# Variants of a minibinder against ribosome-associated translation inhibitor RaiA

Target, RaiA from unclassified Caudoviricetes: MISLEQSALHARVVENRLRKDFRQFAPLVEIELSVEGFIVKAVAGDDKLSFSDRRVVPFDCMECLVGAIDEASQRMRDKMSPHV

Starting binder, 64 residues: PSEEEILKIIYKSIKREFEEFRKSPDSSDEDVKEIIRDAISEAERLPQDNSELLEWLRKTLNAI

Predicted starting complex, target first:
């Protein structure tokens, strides 16, 4: 599935940028497969704080997956930025 | 949308991430280079032809 592998590259670039900007929280962004669709999952945190985001993207809207990754990144930034 | 159209959207988003990263006041050129090198490595491992993206990434890396 060519577009899924390219979306994983997109998510890795987004994750790396989050990790540089919010190093203390060690952010992760990943794409999982489920029966309901693609799951864009983001997690971050330290010993005191935990941040997460999760969104299901239908299999029939691969272009939606691109936006979901970008939006997950932005939501994680919005959650983490008040604590830095 | 076709597979080609989806790929163009993905490439555009990846390029935008690097453009935004360079704008960050806390990002050094070395941080940006590190992430570009990682993206090149990952793109080279993919079975499909990523020549357009790889050309852009290499050009951007060399300009920094």
């Amino acid at each position: 599935m060519i577009s899924l592998e390219q979306s994983a590259l997109h998510a890795r670039v987004v994750e790396n940028r989050l990790r540089k900007d919010f190093r203390q929280f060690a952010p992760l962004v990943e794409i999982e497969l489920s029966v309901e669709g693609f799951i864009v999952k983001a997690v971050a945190g330290d010993d005191k704080l935990s941040f997460s985001d999760r969104r299901v993207v239908p299999f029939d809207c691969m272009e939606c997956l691109v936006g979901a990754i970008d939006e997950a990144s932005q939501r994680m930034r919005d959650k983490m930025s008040p604590h830095v | 949308p076709s597979e080609e159209e989806i790929l163009k959207i993905i490439y555009k988003s990846i390029k935008r991430e690097f453009e935004e990263f360079r704008k960050s006041p806390d990002s050094s050129d070395e941080d940006v280079k590190e992430i570009i090198r990682d993206a090149i490595s990952e793109a080279e491992r993919l079975p499909q032809d990523n020549s357009e993206l790889l050309e852009w990434l290499r050009k951007t890396l060399n300009a920094i």

The site is a helical surface of RaiA. Binder helix 1 lies across nonpolar target residues I2, L9, V13, M62 and V66, along with Q6 and H10. Helix 2 presents acidic side chains to the target's R12 and K20, and the following loop reaches its I2, E5 and Q6.

All structures and outcomes here are computed, and none has been checked by experiment. Each round makes replacements in the binder and compares the variant with the reference, meaning the best design so far.

## Round 1: I9K+N50K

I9K+N50K ranks far lower than the starting design, which remains the reference. Binder I9 originally rests on target V66, and binder N50 hydrogen-bonds to target Q6. Lysine may suit neither role, but the variant cannot be placed reliably, so its contacts are unknown.

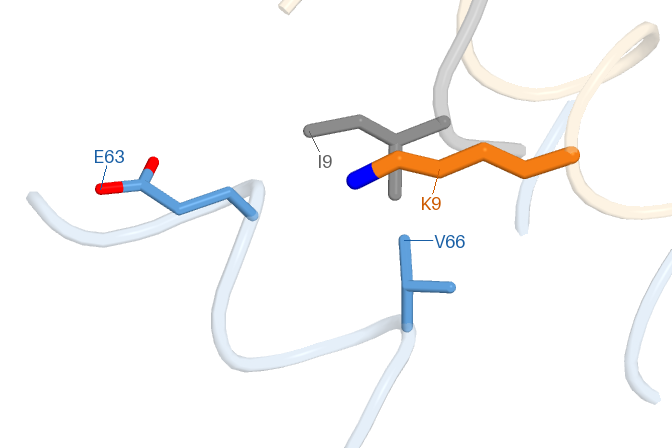
I9K overlaid on the reference pose near target E63 and V66, with the old side chain gray, the new one orange and target residues blue. Throughout, dashed lines are the polar contacts of just the one model drawn; some don't hold up in repeat predictions, and the text doesn't count them.

## Round 2: F18K+I35L

F18K+I35L is predicted to diminish binding sharply and is dropped. In the reference, binder F18 covers target V13 and binder I35 meets target N16. No dependable complex emerges; placing a charge against valine is a plausible cause, though leucine's different branching may contribute.

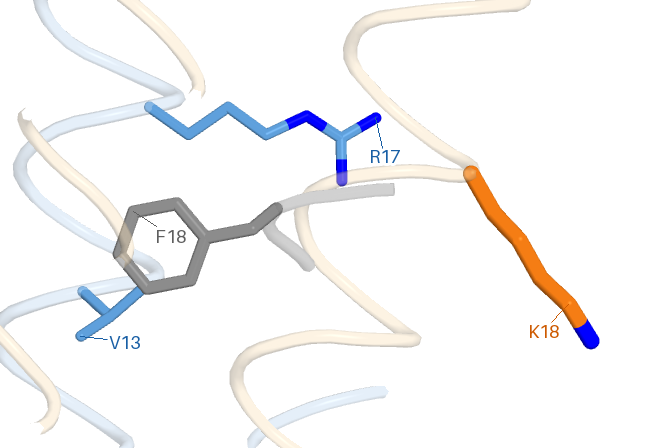
F18K laid onto the reference pose beside target V13 and R17.

## Round 3: I10T+P47R

With I10T+P47R, the design ranks far worse, and the reference stands. Binder I10 nestles among target S3, Q6 and V66, while binder P47 touches target E5. The variant's position is uncertain. Threonine offers less nonpolar surface, and removing proline could loosen the loop.

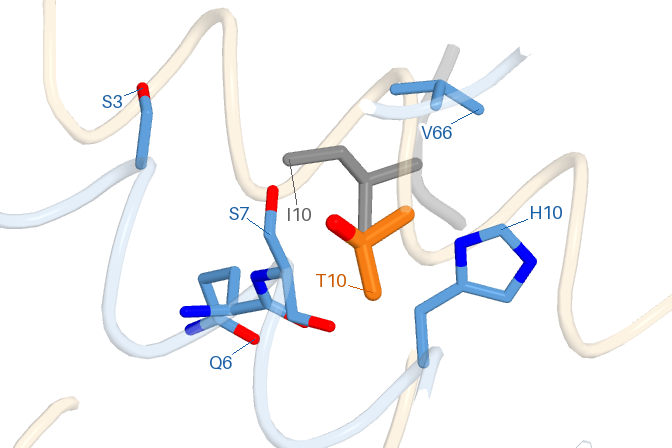
I10T superimposed on the reference among target S3, Q6, H10 and V66.

## Round 4: E17R+E42T

The E17R+E42T variant ranks much lower and is set aside. Both glutamates form salt bridges in the reference, binder E17 with target R17 and binder E42 with target R12. The new contacts are unresolved, but facing one arginine with another probably turns attraction into repulsion.

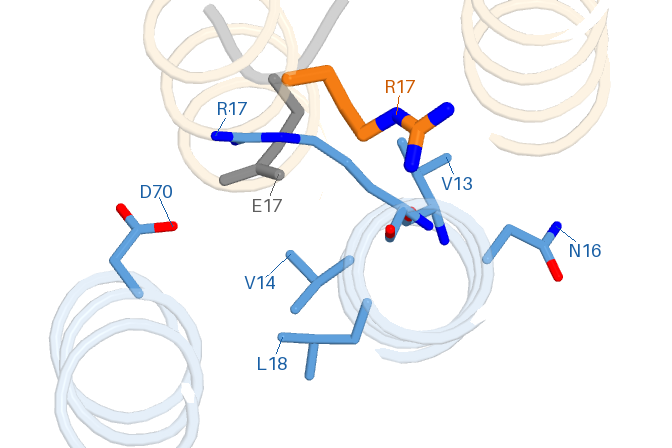
E17R in the reference pose, with target V13, V14, R17 and D70.

## Round 5: I9L+E42M

I9L+E42M is predicted to boost binding and becomes the reference. Binder L9 keeps isoleucine's contact with target V66. Binder M42 gives up the salt bridge to target R12 but still lies against that residue, and now reaches target A8 and L9. Elsewhere, the bridge from binder R16 to target D70 disappears. Broader nonpolar packing may outweigh the lost charge pairs, although neither replacement is tested alone.

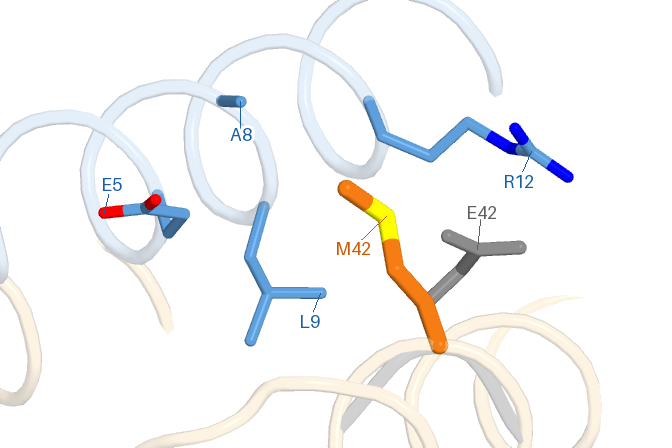
E42M beside target E5, A8, L9 and R12.

## Round 6: I14V+F21Y

I14V+F21Y ranks far worse than the new reference and is not kept. Binder I14 sits against target L9 and H10, and binder F21 against target R17 and K20. Valine could leave a gap, or tyrosine's hydroxyl could fit poorly; without a trustworthy model of the complex, both remain conjectures.

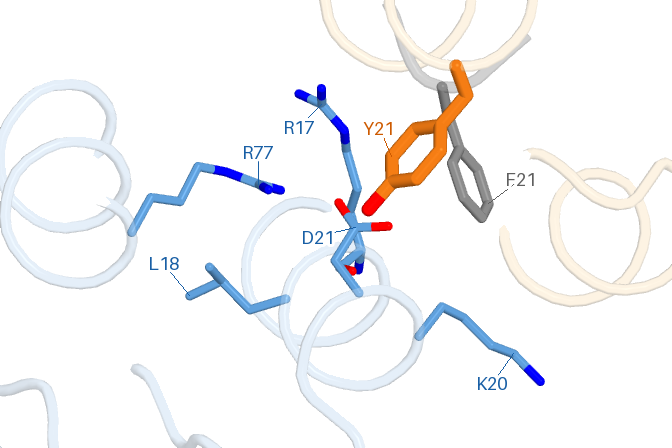
F21Y overlaid on the reference near target R17, K20, D21 and R77.

## Round 7: E17D+N50M

Combining E17D+N50M is predicted to diminish binding greatly, leaving the reference in place. The variant finds no convincing orientation. Aspartate keeps the charge of binder E17 but may be too short to cross target V13 and V14 and pair with R17. Methionine lacks the amide that binder N50 offers target Q6.

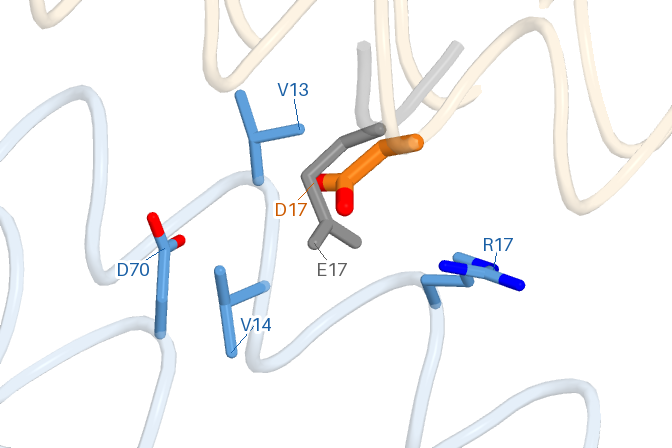
E17D mapped onto the reference beside target V13, V14, R17 and D70.

## Round 8: S13N+I35W

S13N+I35W ranks far lower and is discarded. The small binder S13 fits against target H10 and hydrogen-bonds to target D70, while binder I35 touches target N16 and K20. Both replacements add bulk, so crowding is possible, though the predicted arrangement is too uncertain to show it.

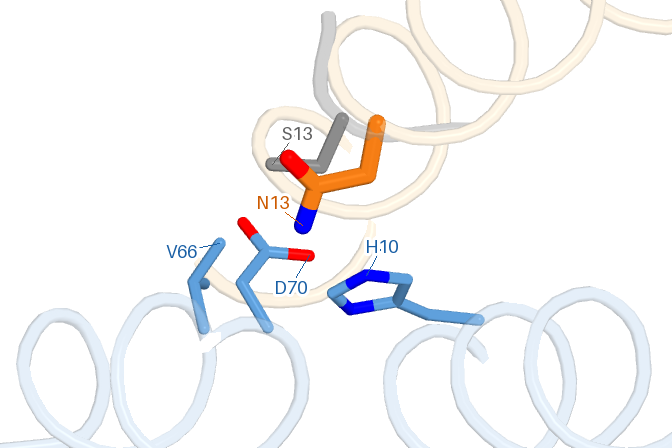
S13N in the reference pose near target H10, V66 and D70.

## Round 9: S13D+F18Y

The pair S13D+F18Y ranks much worse, so the reference holds. No reliable placement results. Aspartate at binder position 13 would put a negative charge beside target D70, serine's hydrogen-bond partner, and binder Y18 would bring a hydroxyl toward nonpolar target V13. Either could be costly.

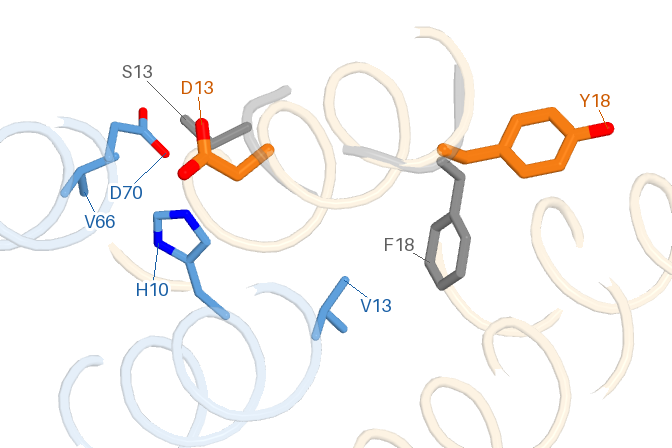
S13D and F18Y laid onto the reference, with target H10, V13, V66 and D70.

## Round 10: F21Q+S28K

F21Q+S28K ranks higher, and both replacements carry forward. Where phenylalanine lies against target R17 and K20, binder Q21 contacts R17 alone and adds a hydrogen bond to it. Binder E20 also gains contact with that arginine. Binder loop position 28 has no consistent target partner as serine or lysine. The new hydrogen bond may help, but an indirect effect of the lysine cannot be excluded.

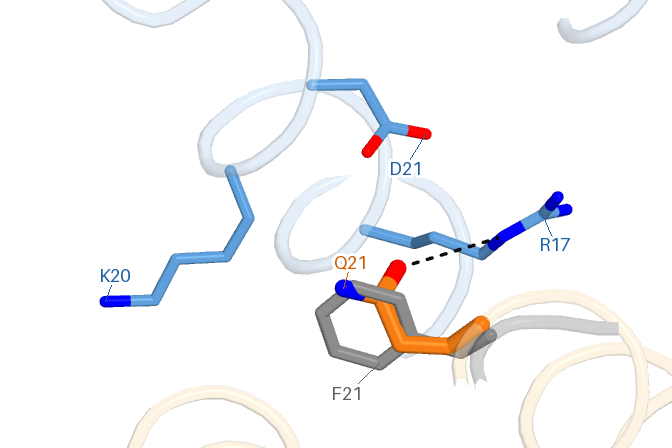
F21Q beside target R17, K20 and D21.

## Round 11: S13Y+F18L

S13Y+F18L is predicted to diminish binding severely and is not retained. Where this variant sits is unclear. Tyrosine may be too large for the space binder S13 occupies by target H10 and D70, and leucine may cover target V13 less fully than binder F18 does.

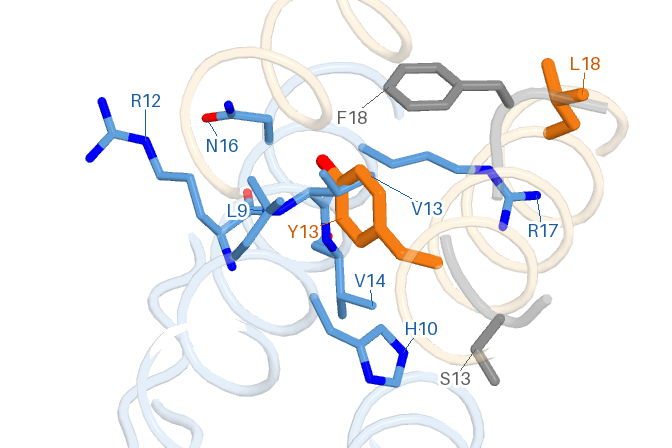
S13Y and F18L superimposed on the reference near target L9, H10, V13 and V14.

## Round 12: I6L+Q48N

I6L+Q48N ranks worse, and the reference is unchanged. Binder L6 keeps the contact with target M62 and adds S3 and E63. Binder N48 touches target I2 and hydrogen-bonds to Q6, but loses glutamine's hydrogen bonds to the target's I2 backbone and E5.

Also lost are the binder E20 contact and Q21 hydrogen bond with target R17, and the binder L46 contact with target Q6. Together, these losses may outweigh leucine's wider reach.

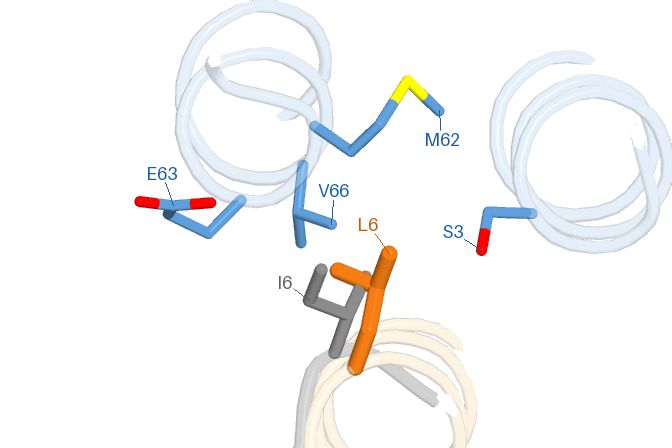
I6L among target S3, M62, E63 and V66.

## Round 13: I35H+D38S

With I35H+D38S, the design ranks far lower and is dropped. In the reference, binder D38 forms a salt bridge with target R12 and a hydrogen bond with N16, while binder I35 leans on target N16 and K20. The new geometry is undetermined, but serine cannot supply the charge, and histidine may pack less well.

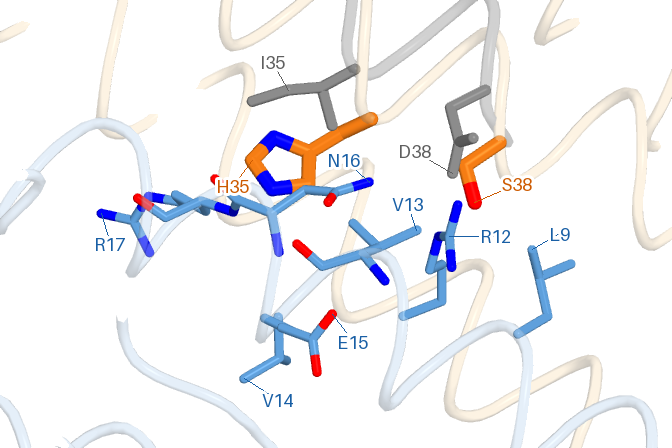
D38S and I35H overlaid on the reference near target R12, V13, N16 and R17.

## Round 14: I14V+P47T

I14V+P47T ranks far worse than the reference, which stays. The prediction yields no credible binding mode. Binder P47 only grazes target E5, whereas binder I14 is seated on target L9 and H10. Both variants containing I14V fare badly, suggesting that isoleucine's extra carbon matters, although each has a second replacement.

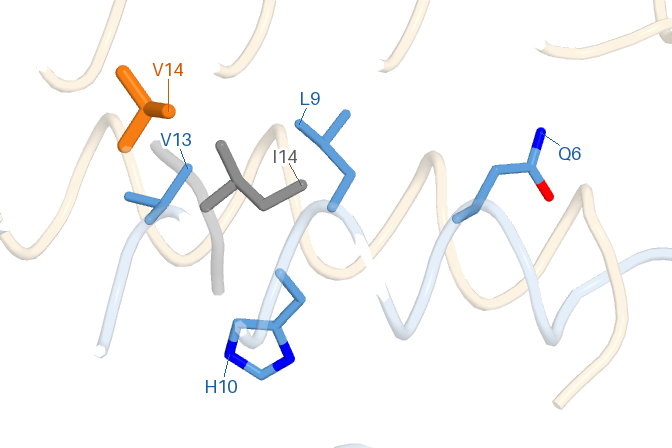
I14V in the reference pose among target Q6, L9, H10 and V13.

## Round 15: E3K+Q21I

E3K+Q21I is predicted to diminish binding substantially and is set aside. It reverses the charge of binder E3, which touches target I2, and removes the amide through which binder Q21 hydrogen-bonds to target R17. The complex is too poorly defined for contacts to explain the result.

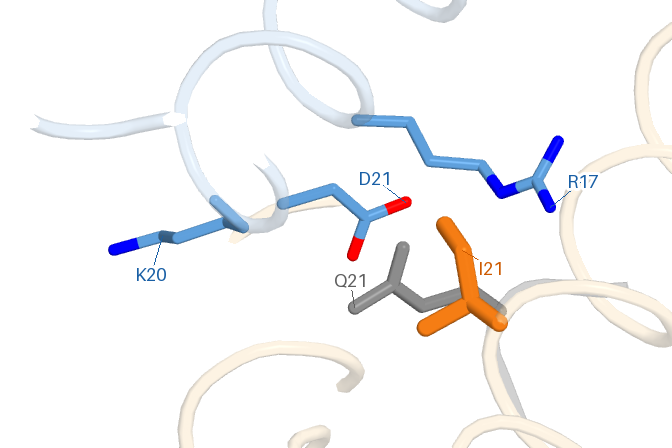
Q21I laid onto the reference beside target R17, K20 and D21.

## Round 16: Y11N+Q21F

Y11N+Q21F ranks better and becomes the reference. Binder Y11 only brushes target Q6, whereas N11 hydrogen-bonds to it. The restored binder F21 trades glutamine's hydrogen bond for packing along both target R17 and K20.

Elsewhere, binder Q48 gains a hydrogen bond to target Q6, and binder L7 and E17 gain packing against target I2 and R17, respectively. Binder L9, E20 and L46 lose their respective contacts with target V66, R17 and Q6. Since the opposite change at position 21 is part of the gain in round 10, the hydrogen bonding around target Q6 is an appealing explanation, but it is not isolated.

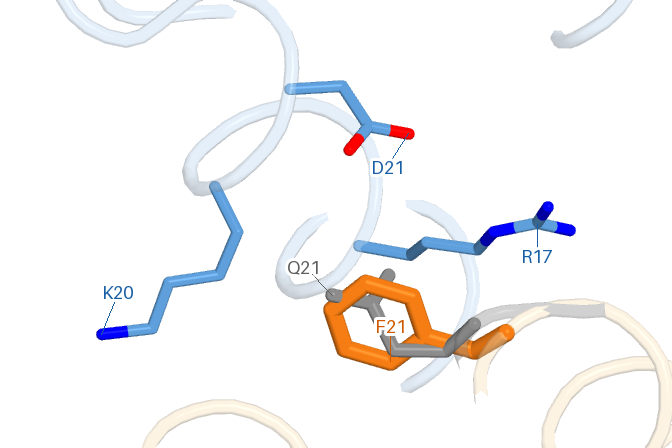
Q21F next to target R17, K20 and D21.

## The best design and what the target favors

The round 16 variant is the best overall and ranks far higher than the start, from which it differs by I9L+Y11N+S28K+E42M. Its interface is predicted with confidence.

Final binder: PSEEEILKLINKSIKREFEEFRKSPDSKDEDVKEIIRDAISMAERLPQDNSELLEWLRKTLNAI

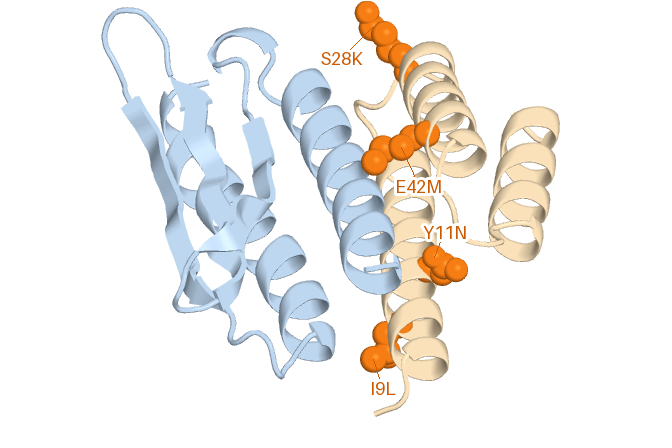
The final complex, with the target pale blue, the binder pale orange and side chains that differ from the start as orange spheres.

Because replacements come in pairs, preferences at single positions are inferences. The predictions favor a nonpolar center on helix 1: binder I10 against target Q6 and V66, I14 against target L9 and H10, and F18 against target V13. Helix 2 extends it with I35 along target N16, R17 and K20, and M42 over target A8, L9 and R12.

Around this center, the favored designs keep acids opposite the target's basic residues: binder E17 at R17, D31 and E34 at K20, and D38 at R12. Target D70 is met by the small binder S13 and by binder R16. In the best design, target Q6 hydrogen-bonds with the amides of binder N11, Q48 and N50, with Q48 also reaching the backbone of target I2. Binder position 21 accommodates phenylalanine or glutamine.

The predictions argue against shrinking the central nonpolar residues or making them polar, placing larger or acidic side chains at binder position 13, and putting rings at 35. They also disfavor shortening or reversing the acid at 17, removing the acid at 38, and shortening or replacing the loop amides at 48 and 50.